Scientist: The target is PemK, an mRNA interferase from Pseudomonadota. The site spans several strands, their neighbouring loops and a short stretch of helix.

Its sequence is: MRGDLVTVAMQGDFGKPRPALVIQANQFSEHTSVTVLPVTSTLVAAPLLRITVQPTAENGLQKPSQVMLDKTMTLKREKIGPTFGHIGVDSMVEVERCLAVFLGIAN

The starting binder is a nanobody: EVQLVESGGGLVQPGGSLRLSCAASGFALDLYNMSWVRQAPGKGLEWIGRIGPFPLTLYNPSLESLVTISRDNSKNTLYLQMNSLRAEDTATYYCAREDGSKFSGGSVDGLDVWGQGTTVTVSS

This is the structural model for those sequences.
């Protein structure tokens, strides 16, 4: 579902789960692939490319993390691991606004 | 072959402590939200708490001071530590896995794989 935080197991990390944010619209939930933004706990000062999300019970993150707006990934559904949390509404609005700017569809 | 097996239940005196174990097989436990749930005789299910893959632990507020959830990823085993046990803590204790296809919010309605349970009796 859009706004879900999922685990993704990438080739280079050998079984270590990595968080990712589902940004694919729910009307495409039956599609064979899923479009996500990676989430990292390595914080950098890049306000137009990174959205900082504080940990909450709802989002399931342990520490302050950043959604990476410039690293959109489309993965086959079988590469998407379990859902462990859901992003808060305010954070999702910010992600959507900044992603639209990054993609050149809004000012 | 996804399976959860609880152990460590038994008779304990009031004020005592007990640690329950939940051995997982057929999946990597540290990829899922995992919960402990209990059911006292003649009562409904009571969610105790949850541990997630990035190990944020959440507890039922009414039980938070009495319980601690942990896991050992090398043994693929989940634990529930219970302290200062009371007669009302007599129950069957289950571990359960959250459905990995959707976020369920840590309620019993979103748990798709359950163990058989282990019984704890608190009695003098």
């Amino acid at each position: 579902m859009r706004g879900d935080l999922v685990t993704v197991a990438m080739q280079g990390d050998f079984g270590k789960p990595r968080p990712a944010l589902v940004i694919q619209a729910n009307q495409f939930s039956e599609h064979t692939s899923v479009t996500v933004l990676p989430v990292t706990s390595t914080l950098v000062a890049a306000p137009l490319l990174r959205i900082t999300v504080q940990p909450t019970a709802e989002n399931g993150l342990q520490k302050p993390s950043q959604v990476m707006l410039d690293k959109t990934m489309t993965l086959k559904r079988e590469k998407i691991g379990p859902t462990f949390g859901h992003i808060g509404v305010d954070s999702m609005v910010e992600v959507e606004r900044c992603l639209a700017v990054f993609l050149g569809i809004a000012n | 072959e996804v399976q959860l097996v609880e152990s460590g239940g038994g008779l304990v005196q009031p004020g005592g402590s007990l640690r329950l174990s939940c051995a997982a097989s057929g999946f990597a436990l540290d990829l899922y939200n995992m919960s402990w749930v209990r059911q006292a005789p003649g009562k409904g299910l009571e969610w105790i708490g949850r541990i997630g893959p990035f190990p944020l632990t959440l507890y039922n507020p009414s039980l938070e001071s009495l319980v601690t959830i942990s896991r050992d990823n090398s043994k693929n085993t989940l634990y529930l530590q219970m302290n200062s046990l009371r007669a009302e803590d007599t129950a069957t204790y289950y571990c359960a896995r959250e459905d990995g296809s959707k976020f369920s919010g840590g309620s019993v309605d979103g748990l798709d794989v359950w163990g058989q349970g282990t019984t704890v009796t608190v009695s003098s």

How are the variants judged?

Colleague: Structures and outcomes alike are computed, not measured, with each effect coming from a comparison of predicted interfaces. Every step alters the baseline, the best binder so far. Numbering runs sequentially along each chain, not by an antibody scheme.

Scientist: What does valine in place of Phe54, in CDR2, do?

Colleague: That variant is expected to be a weaker binder. Phe54 lies against the target's Thr7, Pro17, Arg18, Pro19 and Phe84, and with valine the model finds no reliable pose. A small branched side chain probably cannot span that patch as the ring does.

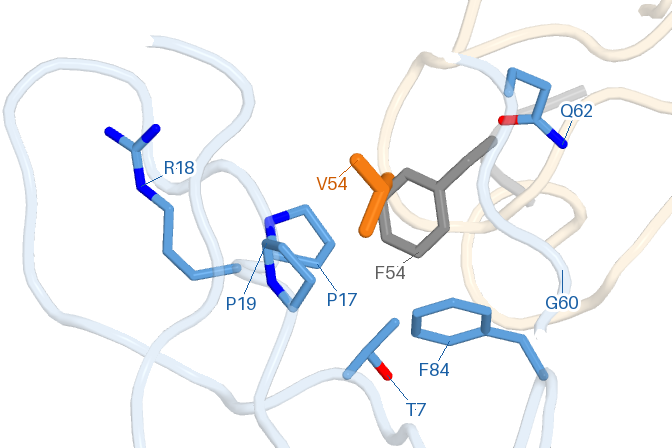
Valine (orange) in place of Phe54 (gray), with target residues including Thr7, Pro17 and Phe84 in blue. Only one of the repeated predictions is pictured each time, with dashes for its possible hydrogen bonds; the discussion ignores those that don't recur across predictions.

Scientist: And arginine in place of Glu98, in CDR3?

Colleague: By the model, it is less likely to bind. Glu98 has no consistent target contact and the variant's pose is uncertain, so the contacts don't explain the cost of this charge reversal.

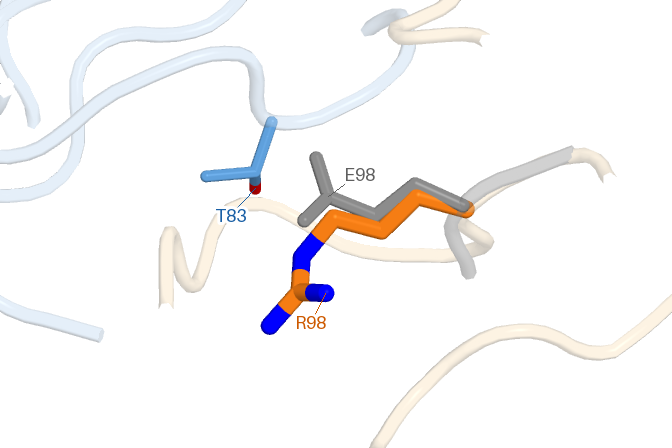
Arginine in place of Glu98, with the target's Thr83.

Scientist: What about isoleucine in place of Asn33, in CDR1?

Colleague: A weaker binder is expected. Asn33 rests against the target's Phe84 and hydrogen-bonds to its backbone. Isoleucine's side chain cannot make that bond, which may be why no dependable pose emerges.

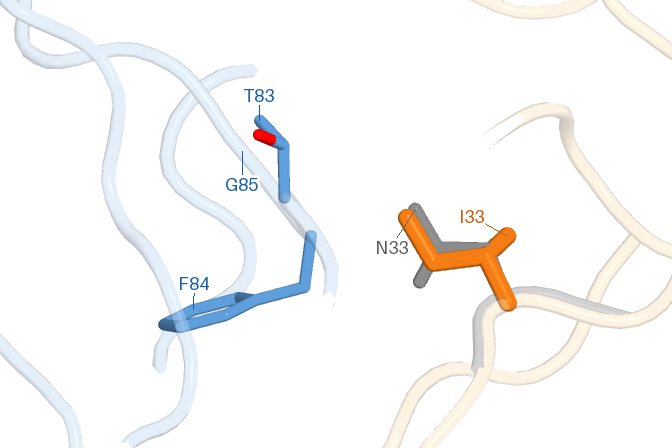
Isoleucine in place of Asn33, with the target's Thr83, Phe84 and Gly85.

Scientist: In the same loop, glycine in place of Leu31?

Colleague: The model makes binding less likely. Leu31 touches the target's Pro17 and Pro82, whereas the variant cannot be placed with confidence. Removing the side chain presumably leaves those nonpolar rings uncovered.

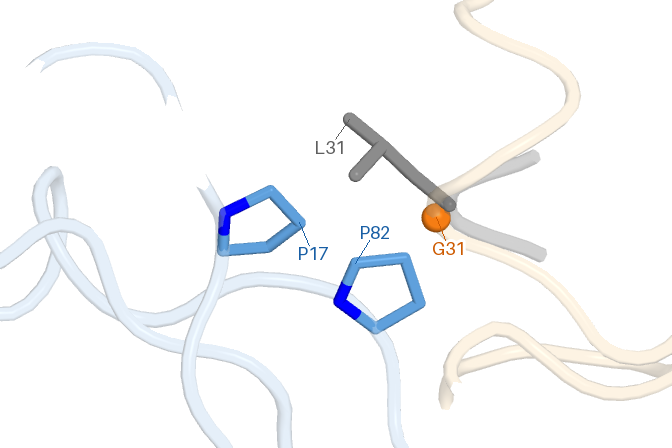
Glycine in place of Leu31, with the target's Pro17 and Pro82.

Scientist: How does tyrosine in place of Leu58, in CDR2, fare?

Colleague: It is predicted to bind more weakly. Leu58 meets Ala57 on the target's helix. The variant has no clear pose, perhaps because a long, rigid ring fits poorly there.

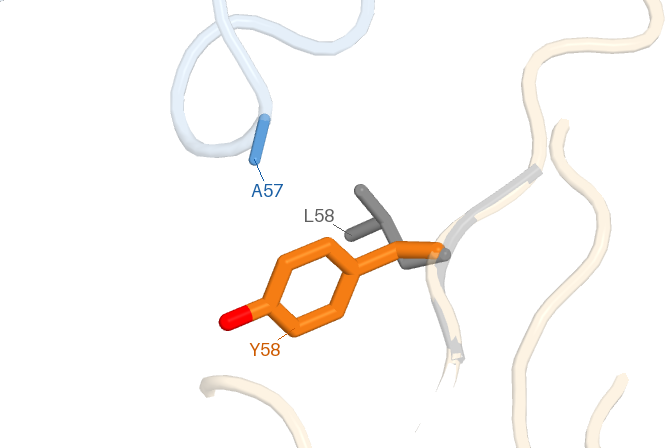
Tyrosine in place of Leu58, with the target's Ala57.

Scientist: And glutamine in place of Pro55, also in CDR2?

Colleague: It is about as likely to bind, by the model. Either residue only grazes the target's Gln62, so little seems to depend on this side chain. The baseline keeps proline.

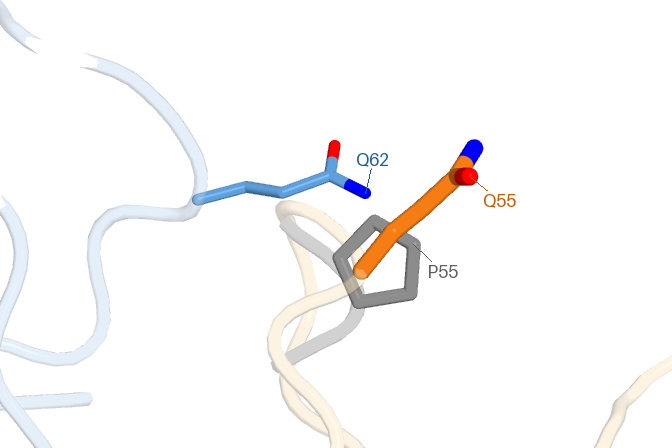
Glutamine in place of Pro55, with the target's Gln62.

Scientist: What comes of arginine in place of Tyr32, in CDR1?

Colleague: Expected binding is weaker. Tyr32 leans on the target's Pro82, and with arginine the pose becomes doubtful. Aromatic rings pair well with proline, and a flexible, charged chain may be a poor substitute.

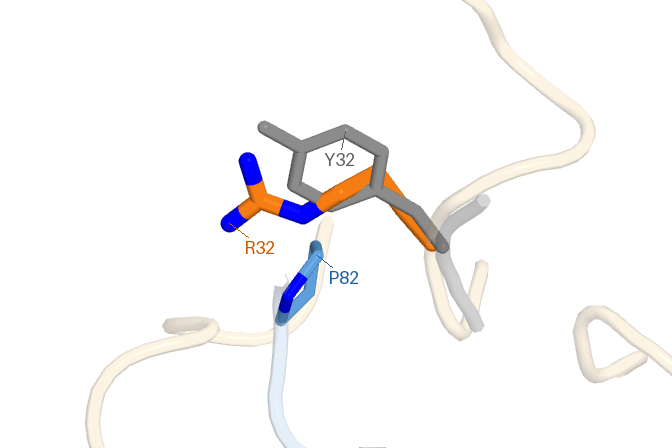
Arginine in place of Tyr32, with the target's Pro82.

Scientist: And the opposite charge, glutamate in place of Tyr32?

Colleague: That too is less likely to bind, by the model, and lacks a reliable pose. Since both charges lose ground, the likely cause is the missing ring against the target's Pro82.

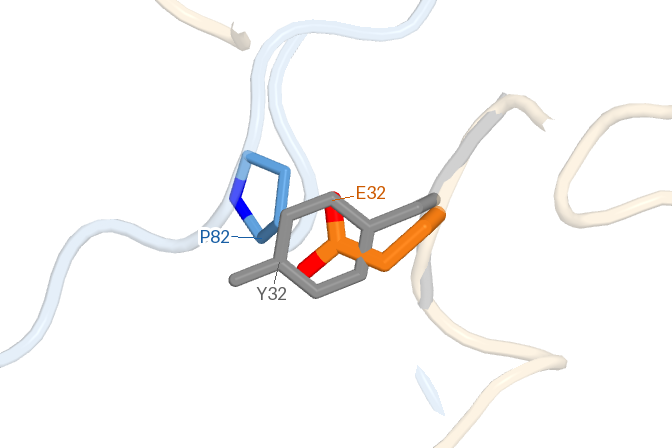
Glutamate in place of Tyr32, with the target's Pro82.

Scientist: What about glutamate in place of Gly100, in CDR3?

Colleague: The prediction is a weaker binder. Gly100 shares a backbone-to-backbone hydrogen bond with the target's Thr83, while the variant has no convincing placement. A side chain may hinder the backbone shape that this close approach needs.

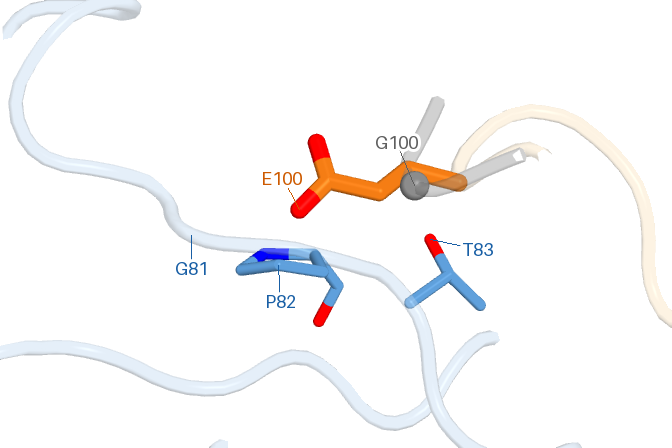
Glutamate in place of Gly100, with the target's Gly81, Pro82 and Thr83.

Scientist: Further along CDR3, arginine in place of Phe103?

Colleague: This step leaves the nanobody less likely to bind, by the model. Phe103 covers the target's Glu58, Phe84, Gly85 and His86, and with arginine the pose is unresolved. This baseline appears to depend on the ring's packing.

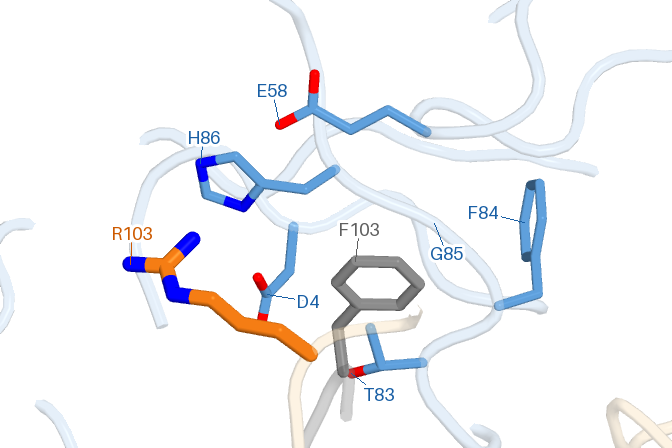
Arginine in place of Phe103, with target residues including Glu58, Phe84 and His86.

Scientist: And tryptophan in place of Leu31?

Colleague: It is expected to be a much stronger binder, and becomes the baseline. Trp31 keeps leucine's contacts with the target's Pro17 and Pro82, adds Thr7, Val8, Ala9 and Gly81, and hydrogen-bonds to Thr7 through its own backbone. The binder's Asp30 also reaches the target's Pro17, though Phe103 loses the target's His86. With glycine below leucine and tryptophan above it, filling this largely nonpolar patch seems to be what counts.

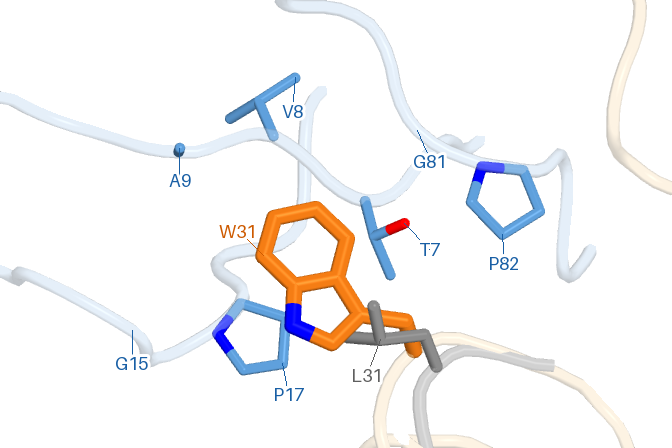
Tryptophan in place of Leu31, with target residues including Thr7, Ala9, Pro17 and Pro82.

Scientist: What does glycine in place of Leu56, in CDR2, do?

Colleague: Binding becomes far less likely, by the model. Leu56 sits against the target's Gly60, and the variant has no trustworthy pose. Glycine removes the side chain entirely and may also loosen the loop.

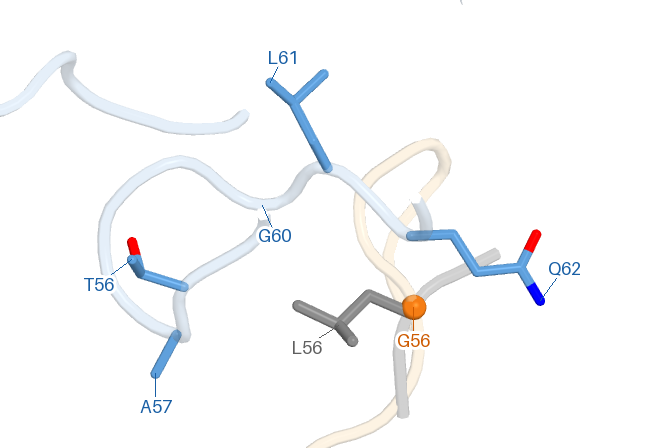
Glycine in place of Leu56, with target residues including Gly60 and Gln62.

Scientist: How about glutamine in place of Trp31, together with phenylalanine in place of Ser101 in CDR3?

Colleague: The pair is expected to give a much weaker binder. Ser101 has no stable target contact, Trp31 has many, and the variant's pose is uncertain. Losing the broad indole ring is a plausible cause, but this step cannot separate the two replacements.

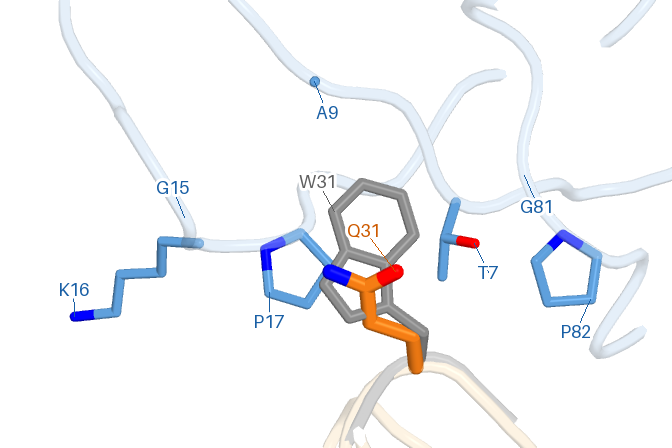
Glutamine in place of Trp31, with target residues including Thr7, Pro17 and Pro82.

Scientist: And alanine in place of Gly106, in CDR3?

Colleague: Predicted binding is essentially unchanged. Neither residue makes lasting contact with the target, and the baseline keeps glycine.

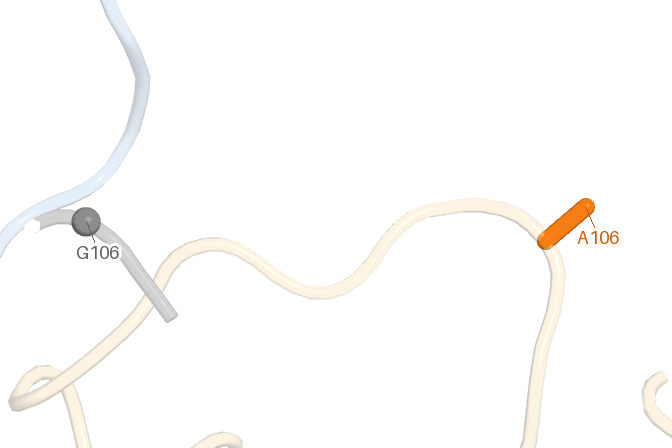
Alanine in place of Gly106, with no target residue near enough to be drawn.

Scientist: What about alanine in place of Leu56?

Colleague: A stronger binder is expected, and this replacement is carried forward. Where leucine touches the target's Gly60, alanine touches its Gln62. Given glycine's result, a methyl group may offer enough packing and backbone restraint while fitting more easily than leucine.

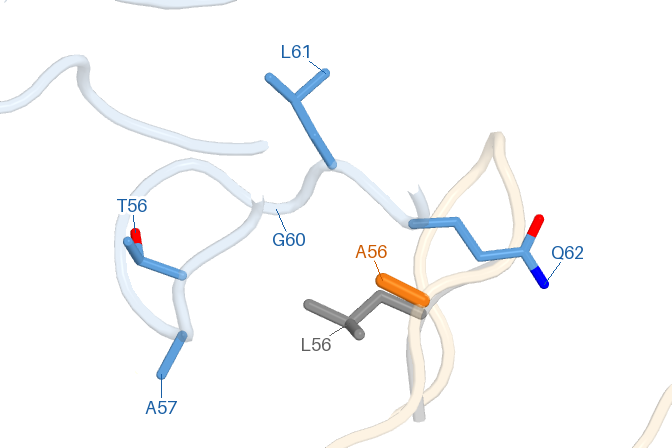
Alanine in place of Leu56, with target residues including Gly60 and Gln62.

Scientist: On this baseline, what does arginine in place of Phe103 do?

Colleague: By the model, it is about equally likely to bind, so phenylalanine stays. The ring's packing against the target's Glu58, Phe84 and Gly85 gives way to a salt bridge with its Asp4, plus a hydrogen bond and packing with its His86. The same replacement costs the starting design, so perhaps an interface with Trp31 and Ala56 holds well enough for arginine to find other partners.

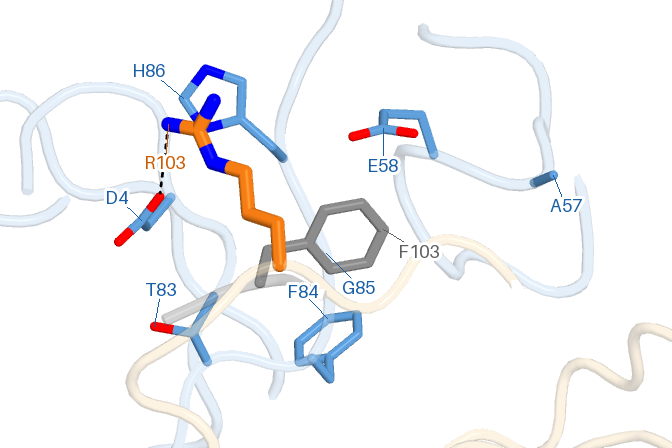
Arginine in place of Phe103, with target residues including Asp4, Glu58 and His86.

Scientist: And glutamate in place of Pro53, in CDR2, with alanine in place of Gly100?

Colleague: That variant is much less likely to bind, by the model. Pro53 nestles against the target's Thr7 and Phe84, Gly100 bonds to the target's Thr83 backbone, and with both replaced no reliable pose remains. A charge in a mostly nonpolar spot could be responsible, as could a constrained CDR3, but neither is isolated.

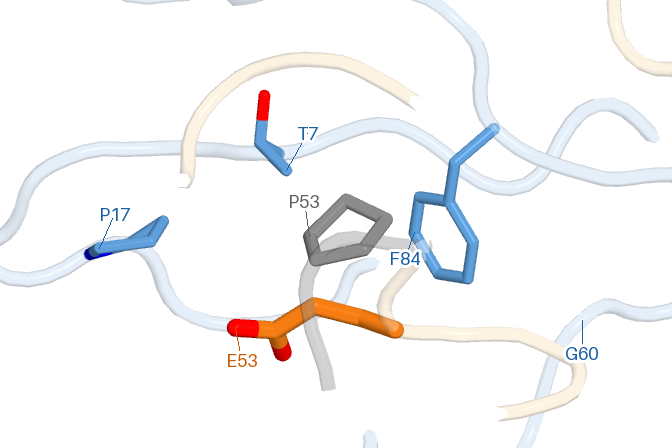
Glutamate in place of Pro53, with the target's Thr7, Pro17, Gly60 and Phe84.

Scientist: What of isoleucine in place of Gly100?

Colleague: It is expected to be a weaker binder. The backbone bond with the target's Thr83 survives, and isoleucine adds contact with its Pro82, so the contacts don't explain the loss. As with glutamate, the loop may prefer glycine's backbone freedom.

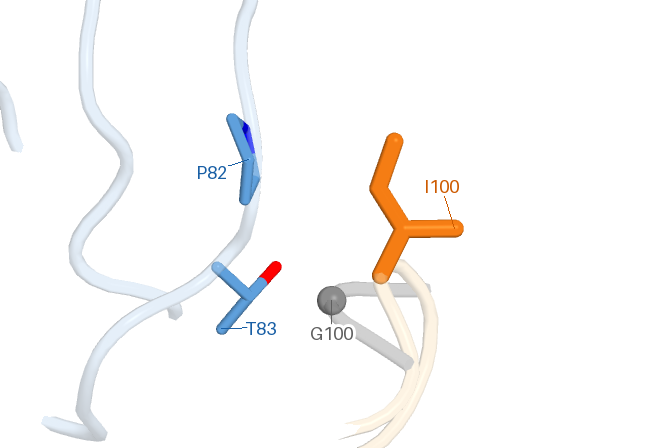
Isoleucine in place of Gly100, with the target's Pro82 and Thr83.

Scientist: And leucine in place of Gly105 with tyrosine in place of Gly106, both in CDR3?

Colleague: Together they make binding more likely, by the model, and join the baseline. Neither glycine engages the target steadily, whereas Leu105 lies against its Ala57 and Glu58, and Tyr106 just brushes Ala57. Meanwhile Trp31 loses the target's Pro82, and Gly100 loses its bond to the target's Thr83 backbone. Added packing on the helix may outweigh those losses, though neither replacement can be credited alone.

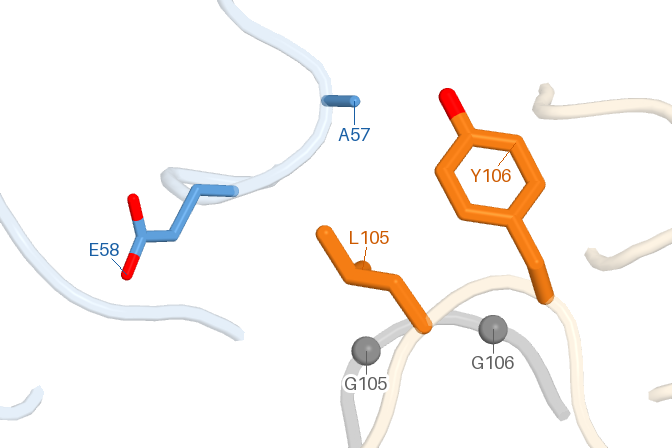
Leucine in place of Gly105 and tyrosine in place of Gly106, with the target's Ala57 and Glu58.

Scientist: Which design comes out best overall?

Colleague: The one carrying Trp31, Ala56, Leu105 and Tyr106. It is expected to be a far stronger binder than the start, and its interface is predicted with confidence.

Its sequence is: EVQLVESGGGLVQPGGSLRLSCAASGFALDWYNMSWVRQAPGKGLEWIGRIGPFPATLYNPSLESLVTISRDNSKNTLYLQMNSLRAEDTATYYCAREDGSKFSLYSVDGLDVWGQGTTVTVSS

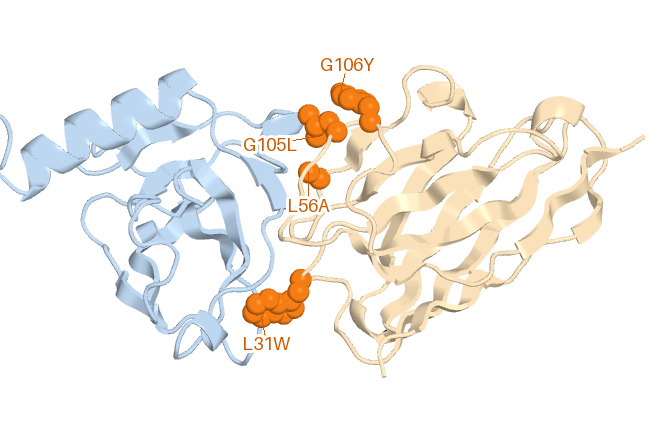
The whole final complex, with the target pale blue, the binder pale orange and side chains that differ from the start as orange spheres.

Scientist: So what does this target want from a binder?

Colleague: The predictions favor broad ring packing around the target's Thr7, Pro17 and Phe84, supplied by the binder's Trp31, Pro53 and Phe54, with Tyr32 against the target's Pro82. Hydrogen bonds accompany that packing: the binder's Asn33 and Arg50 reach the target backbone at Phe84 and Ala57 respectively, and Gly100's backbone still bonds to the target's Thr83 in the final model.

Near the target's helix, they favor alanine at binder position 56, leucine at 58, and Leu105 paired with Tyr106. Phenylalanine suits position 103, where arginine matches it only in an improved background.

In the binder, they disfavor shrinking 31 or 54, putting a charge at 32, isoleucine at 33, glycine at 56, tyrosine at 58, reversing the charge at 98, and giving 100 a sizeable side chain.